Nanobody changes at a helical site on a DUF2524 protein

An aspartate on one helix, cradled by the binder's CDR2 loop, was the most distinctive residue of this site. The target was a DUF2524 domain-containing protein from Bacillaceae, possibly just one domain of it, and the binder was a 121-residue nanobody. Every structure and binding verdict here came from computation, not from measurement.

Target sequence: MATHKSMDECLGRCENTLEYAQQQYEESAKQEHYNTDGYTDALMRLEDSFNELTVMKNSANDQQRDELDRMKIRVQDLQHAMVVRRR

Starting nanobody: EVQLVESGGGLVQPGGSLRLSCAASGRLDRIFEMGWFRQAPGKGRELVASIFIFFGTTYYPDSVEGRFTISRDNAKRMVYLQMNSLRAEDTAVYYCAAEEFRRLSPDPAYWGQGTQVTVSS

Here is the predicted structure of the unmutated complex.
Amino acid sequence: MATHKSMDECLGRCENTLEYAQQQYEESAKQEHYNTDGYTDALMRLEDSFNELTVMKNSANDQQRDELDRMKIRVQDLQHAMVVRRR
Amino acid sequence: EVQLVESGGGLVQPGGSLRLSCAASGRLDRIFEMGWFRQAPGKGRELVASIFIFFGTTYYPDSVEGRFTISRDNAKRMVYLQMNSLRAEDTAVYYCAAEEFRRLSPDPAYWGQGTQVTVSS
């Protein structure tokens, strides 16, 4: 279930995805790009990370749930910013 | 490399309101979250509000019960904490904090010096 190691690995994967997505977000602001594949890929990975965090919450204790909730908000915050800028 | 300076603390009656300000300077490009923590005598620091940098999503723990509001003015590099319906148990030193991600290092946090909020009875 939500062991200490399982939790750390989940959060680590989410942080990797957030770092990748932030890079795509910042690059989209600096340069005109004809290729948006990385941006779209990052949005898909953010959605996957959000779903993974939701599943992990189902087996989390109260302390772990707070940490997962904050991570879910962090994912949503970047996701929302990326969706708005895509327009 | 990030400097945070709080202001706005003071003495207030129960039921009153107070607005804290946090001026941020330095390298802010890697900050993903800013927020307010408080520390009452004999207790650890506890989060009371945070705001995420990219879209501006906010987070509040249950302990503040909707009495506090965090906001940000990007042009002025300011973060604010509006505190309403203050109670004696809100008495604490309030700290502004900023979080940045370091994948291969401990999660660093930047802290201000703190501002005292006292709710007298």
């Amino acid at each position: 279930m939500a062991t200490h190691k399982s939790m750390d690995e989940c959060l680590g994967r989410c942080e990797n995805t957030l770092e990748y997505a932030q890079q795509q977000y910042e690059e989209s602001a600096k340069q005109e790009h004809y290729n948006t594949d990385g941006y779209t890929d990052a949005l898909m990975r953010l959605e996957d990370s959000f779903n993974e965090l939701t599943v992990m919450k189902n087996s989390a204790n109260d302390q772990q749930r707070d940490e997962l909730d904050r991570m879910k908000i962090r994912v949503q915050d970047l996701q929302h910013a990326m969706v708005v800028r895509r327009r | 490399e990030v400097q945070l300076v709080e202001s706005g603390g003071g003495l207030v009656q129960p039921g009153g309101s107070l607005r804290l300000s946090c001026a941020a300077s330095g390298r802010l490009d890697r900050i993903f979250e800013m927020g307010w923590f408080r520390q009452a005598p004999g207790k650890g620091r506890e989060l009371v509000a945070s705001i995420f940098i990219f879209f501006g999503t906010t987070y509040y723990p249950d302990s503040v019960e909707g009495r506090f509001t965090i906001s940000r003015d990007n042009a002025k590099r300011m973060v604010y904490l509006q505190m309403n319906s203050l109670r004696a148990e809100d008495t604490a030193v309030y700290y502004c904090a900023a979080e940045e991600f370091r994948r291969l290092s401990p999660d660093p946090a930047y802290w201000g010096q703190g501002t005292q909020v006292t709710v007298s009875s």

Numbering runs sequentially along each chain, with no antibody scheme. The aspartate was target D77, which hydrogen-bonded to the backbone of binder residues 54 to 57. Binder F52, F54, F55 and Y59 lay against the surrounding helical surface. In CDR1, F32 rested on target R74 and E33 formed a salt bridge with target R70, while CDR3's F101 touched target E19. Changes always refer to the binder, and each variant was built on and compared with the template, meaning the best design up to that point.

F55D/R103Y presumably made the binder far inferior to the template, and it had no reliable modelled pose. F55 had covered target D77, H80 and A81, whereas R103 in CDR3 had no lasting contact. A carboxylate next to D77 could have been repulsive, though the two changes were not separated.

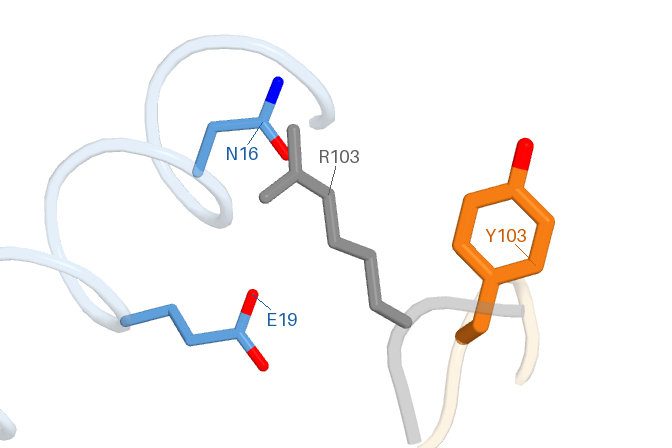
R103Y overlaid on the earlier pose near target N16 and E19, with the old side chain gray, the new one orange and target residues blue. In every panel, a dashed line is a polar contact in that particular model; the description keeps to bonds found in a majority of the models.

With D29S/E33T/Y59D, predicted binding appeared greatly diminished, and no convincing complex emerged. D29 had only grazed target Q22 and E26, but E33 had paired with target R70 and Y59 had lain across R70 and I73. Giving up the charge pair and the ring together may have cost the grip on that end of the helix.

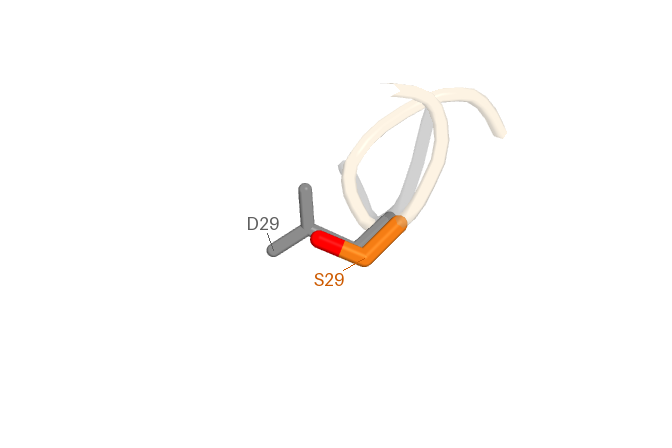
D29S overlaid on the earlier pose, with no target residue near enough to draw.

The F54L/F55A/F101P variant showed essentially unchanged predicted binding, so the template stayed. L54 kept target L78 but lost Q22 and Y25, A55 lost H80 and A81, and P101 gave up E19 for a faint touch on R74. Both CDR2 positions still hydrogen-bonded to D77 through the backbone, which suggested that those bonds mattered more than the full bulk of the rings.

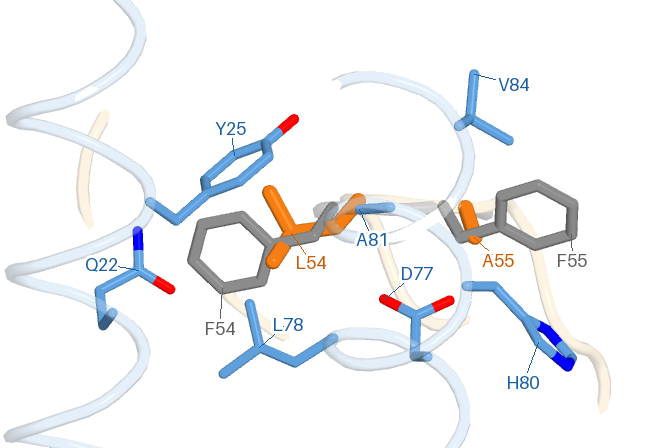
F54L/F55A with target Q22, Y25, D77, L78, H80 and A81.

In silico, the T57S variant's affinity improved over the template, and it became the new one. Serine kept threonine's hydrogen bonds to target D77, backbone included, and lost its contact with I73. Dropping the methyl group may have let the hydroxyl settle more easily against the carboxylate, but no new contact accounted for the gain.

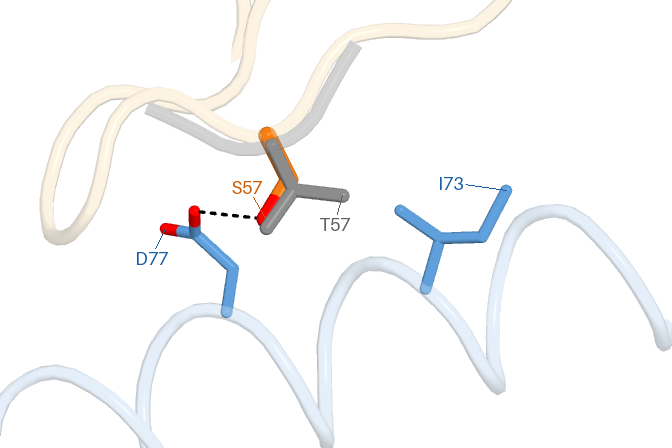
T57S beside target I73 and D77.

Once F52L/S57H/F101Y was introduced, the modelled interaction weakened sharply and the binder had no dependable placement. F52 had spanned target I73, R74 and D77, S57 had bonded to D77, and F101 had touched E19. Leucine lacks the flat face of a ring and histidine is much larger than serine, so either could have disturbed the fit around D77.

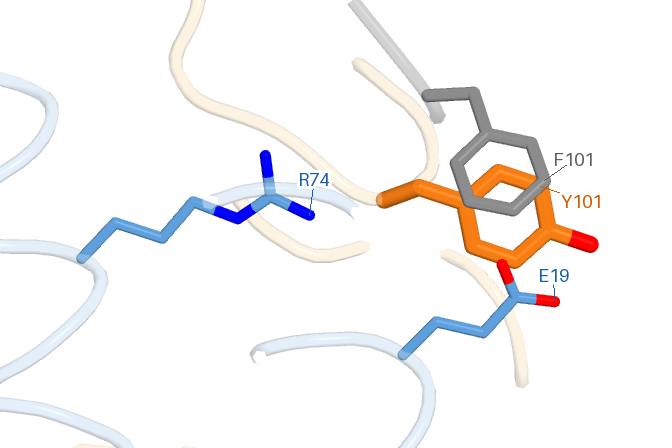
F101Y overlaid on the earlier pose near target E19 and R74.

F52L/G56Q/S57A was predicted to leave the binder far inferior to the template, again without a trustworthy pose. Besides replacing the F52 ring, it removed the S57 hydroxyl and put a side chain on G56, whose backbone had bonded to target D77. Glycine allows turns that other residues resist, so the loop may have lost its shape, but any of the changes could have been responsible.

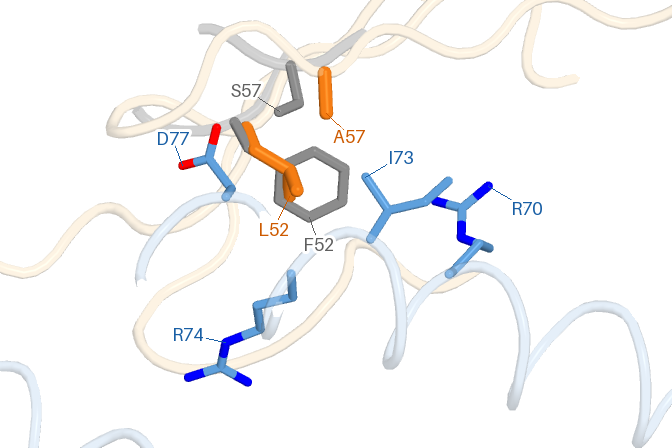
F52L/S57A overlaid on the earlier pose with target R70, I73, R74 and D77.

In the presence of F55H/S57R/Y59W, computed binding appeared much diminished, and the pose was uncertain. The old residues had contacted target I73, D77, H80 and A81. Arginine might seem a natural partner for D77, but serine had already been close enough to bond with it, so a long side chain, with tryptophan nearby, may have had no room.

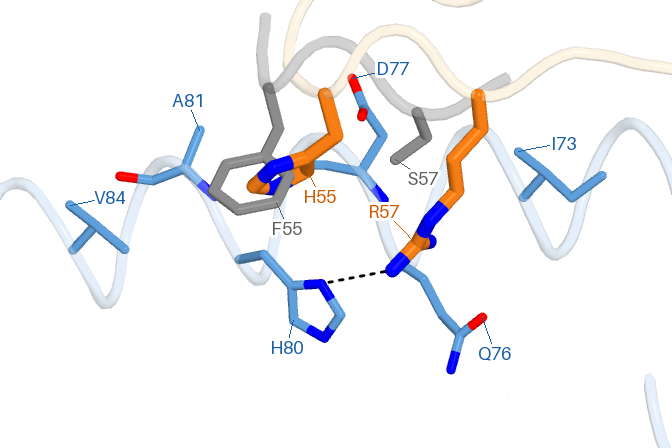
F55H/S57R with target I73, Q76, D77, H80 and A81.

The F32L variant showed strongly reduced binding in the prediction, with no credible pose. Here the loss belonged to a single change. F32 had rested on target R74, and a branched aliphatic side chain is plausibly a poorer partner for the flat, charged guanidinium group than a ring is.

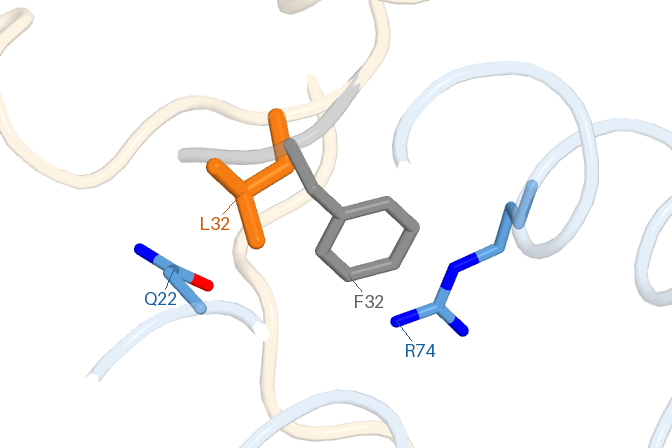
F32L near target Q22 and R74.

The F32H variant's computed affinity was on par with the template, and the change was not kept. Histidine still lay against target R74 and added a hydrogen bond to it. The position evidently accepted a polar ring, although the extra bond brought no clear benefit.

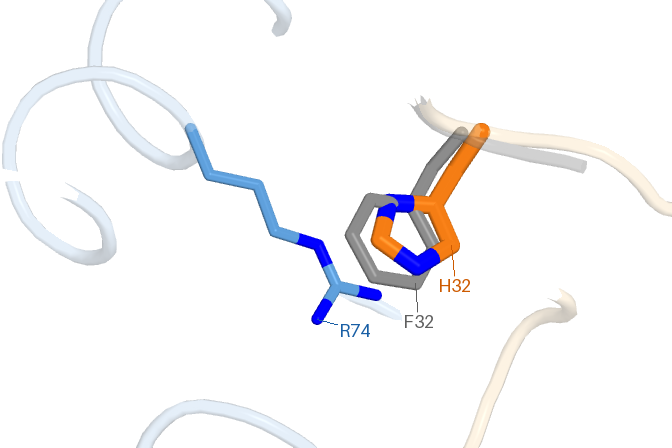
F32H against target R74.

Once I53K was introduced, the predicted interaction persisted more or less unaltered, and the template stayed. Like isoleucine, lysine at this CDR2 position only brushed target D77, while neighbouring F54 picked up some packing against it. No salt bridge formed, so a positive charge merely near the aspartate seemed to offer little.

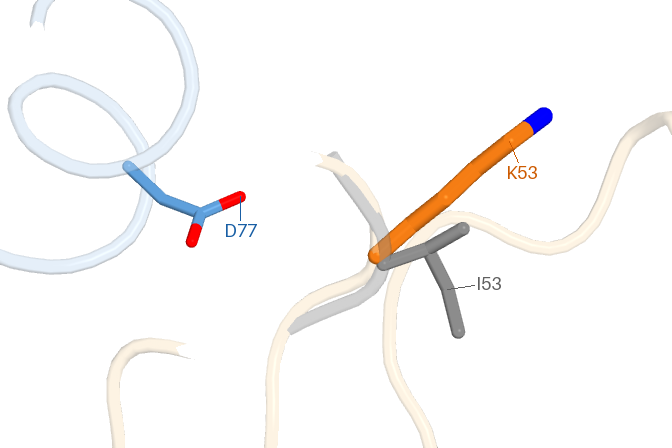
I53K near target D77.

F52I/S57D presumably made the binder a much poorer partner than the template, and the model could not place it with confidence. It removed the ring covering target I73, R74 and D77 and set a carboxylate where serine had bonded to D77. Charge repulsion was a likely contributor, though the loss of F52 could also have mattered.

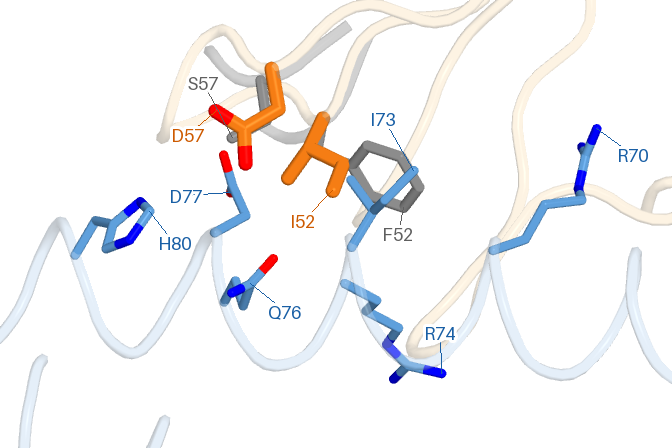
F52I/S57D overlaid on the earlier pose with target R70, I73, R74, D77 and H80.

With F101N/L104R, predicted binding appeared enhanced, and both CDR3 changes were carried into the new template. F101 had leaned on target E19, whereas N101 hydrogen-bonded to R74. L104 had made no stable contact, whereas R104 formed a salt bridge with E15, and binder R102 came to rest on E15 and N16. Polar side chains seemed to suit this charged surface, but the credit belonged to the pair.

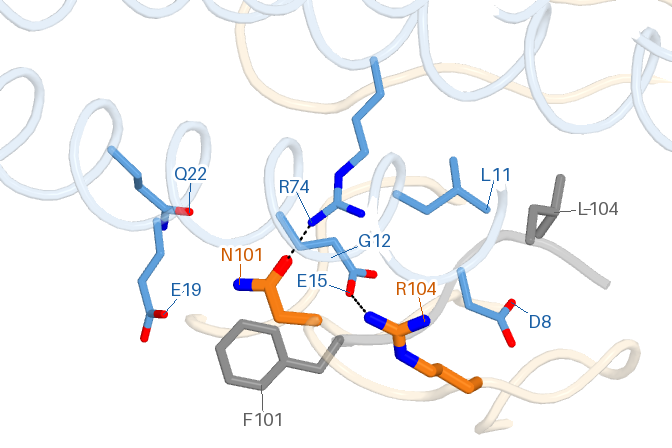
F101N/L104R with target D8, L11, E15, E19 and R74.

The F32Y variant showed about the same predicted binding as the template and was not adopted. Tyrosine lay against target R74 just as phenylalanine had, and its hydroxyl gained no new partner. As with histidine, one ring could apparently stand in for another.

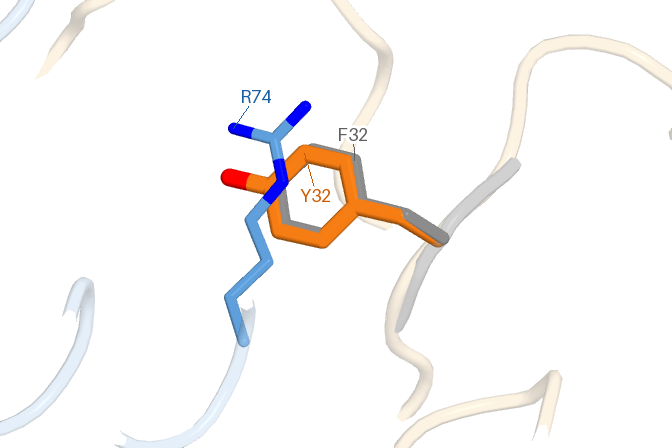
F32Y against target R74.

In silico, the F54G/F55Y variant's affinity declined steeply relative to the template, and no firm pose remained. F54 had reached target Q22, Y25 and L78, and F55 had covered H80 and A81. The earlier leucine at 54 had at least kept L78, whereas glycine offered no side chain and may have loosened the loop holding D77. The tyrosine's share was unknown.

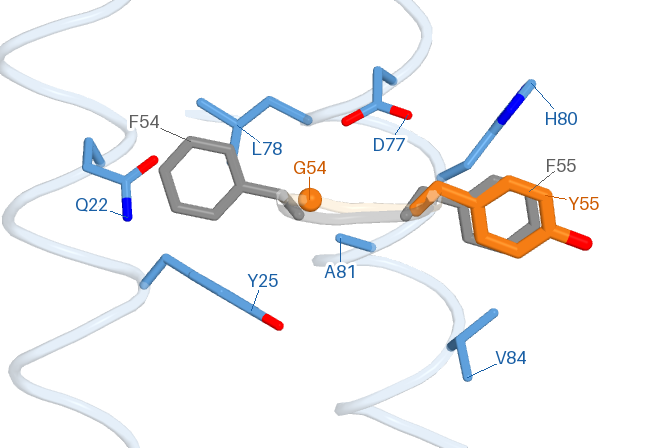
F54G/F55Y with target Q22, Y25, D77, L78, H80 and A81.

Once F32Y/F55N was introduced, the modelled interaction weakened greatly and the pose became unreliable. F32Y alone had been neutral on this same template, keeping its contact with target R74, which pointed to F55N. Since alanine had been tolerated at 55 in another combination, a polar amide over target H80 and A81 seemed a likelier problem than lost size.

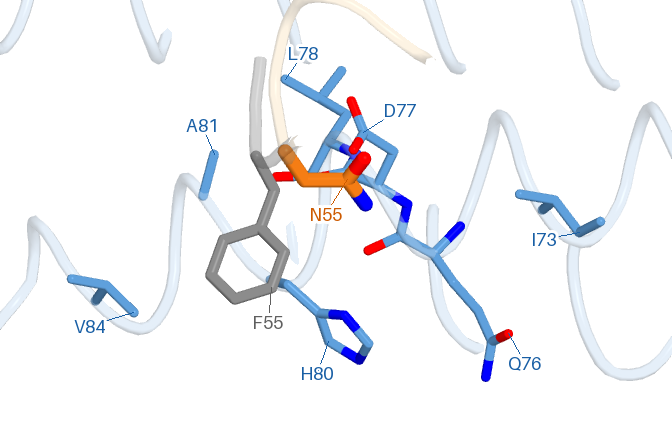
F55N overlaid on the earlier pose with target D77, H80, A81 and V84.

F55L/R102S was predicted to make the binder far inferior to the template. L55 preserved the backbone bond to target D77 and the packing on D77, H80 and A81. R102 had lain on target E15 and N16, hydrogen-bonded to N16 and formed a salt bridge with E19, and S102 held none of these. The visible loss was thus in CDR3, although a subtler cost from leucine could not be excluded.

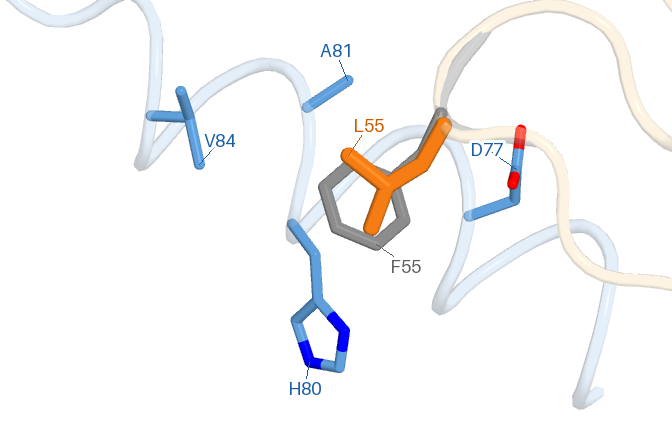
F55L with target D77, H80, A81 and V84.

In the presence of F32N/Y59V/R102G, computed binding appeared enhanced, and this variant became the template. N32 stayed against target R74, so a flat amide could apparently serve there in place of a ring. V59 kept only a trace of tyrosine's contact with I73. G102 traded arginine's contacts for a backbone hydrogen bond to E15, and binder R104 lost its salt bridge to that residue. R102 was therefore not indispensable, and glycine perhaps let the loop approach in a way serine had not. No change was isolated, and the contacts did not fully explain the gain.

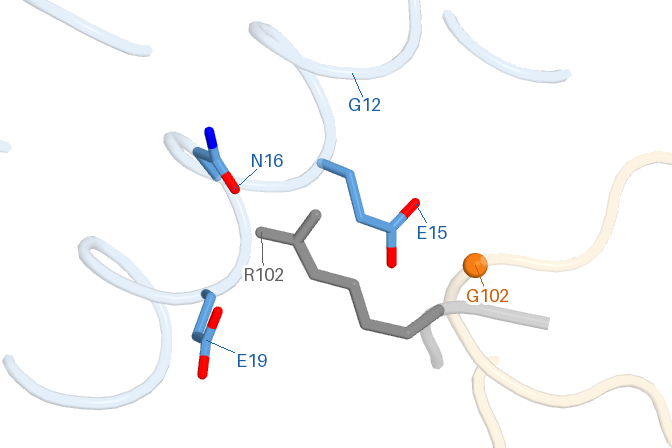
R102G with target G12, E15, N16 and E19.

The F54R/F55K variant showed greatly reduced predicted binding, with no believable pose. Long cationic side chains replaced the rings that had covered target Q22, Y25, L78, H80 and A81. The loop had held D77 through its backbone, so the added charges probably could not repay the loss of nonpolar packing.

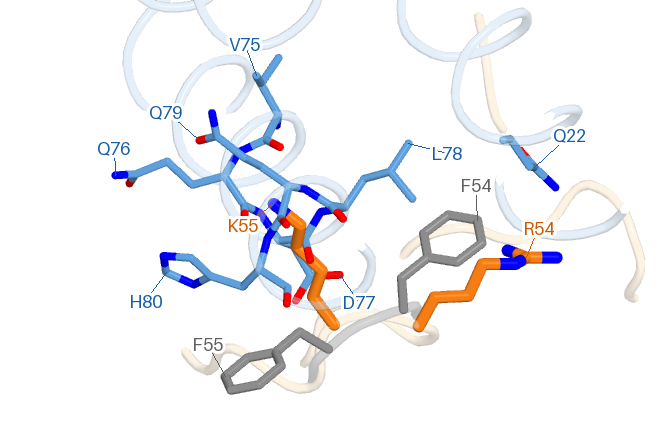
F54R/F55K overlaid on the earlier pose with target Q22, D77, L78 and H80.

The best design overall carried F32N/T57S/Y59V/F101N/R102G/L104R. It was predicted to bind far better than the start, with moderate confidence in the modelled interface. In that model, binder R104 formed salt bridges with target D8 and E67 and lay against L11.

Final nanobody: EVQLVESGGGLVQPGGSLRLSCAASGRLDRINEMGWFRQAPGKGRELVASIFIFFGSTVYPDSVEGRFTISRDNAKRMVYLQMNSLRAEDTAVYYCAAEENGRRSPDPAYWGQGTQVTVSS

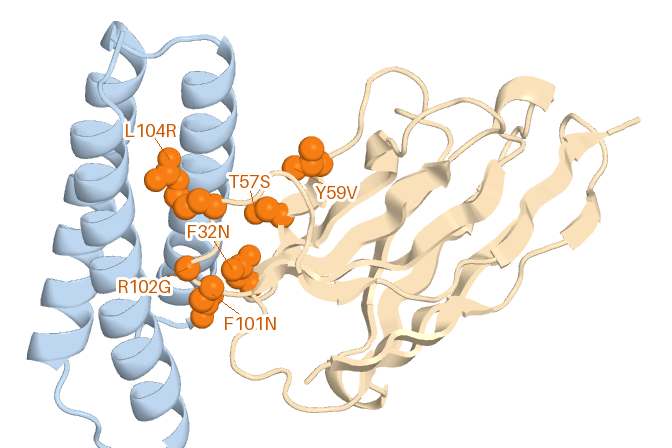
The whole final complex, with the target pale blue, the binder pale orange and side chains that differ from the start as orange spheres.

Overall, the predictions favored a CDR2 that held target D77 through the backbone of residues 54 to 57, with glycine at 56 and the small hydroxyl of serine at 57. Around it they favored F52 over target I73 and R74, and nonpolar side chains at 54 and 55, where leucine and alanine respectively were tolerated together. Target R74 was suited by a ring or an amide at binder 32 and by N101, and target R70 stayed paired with E33. In CDR3, the favored combination had G102 bringing its backbone to target E15 and R104 reaching the acidic D8 and E67. Positions 53 and 59 looked more forgiving.

The predictions argued against leucine at 32 and, with less certainty because the changes came in groups, against replacing F52, putting glycine or arginine at 54, putting polar or charged residues at 55, and making 57 bulky or acidic.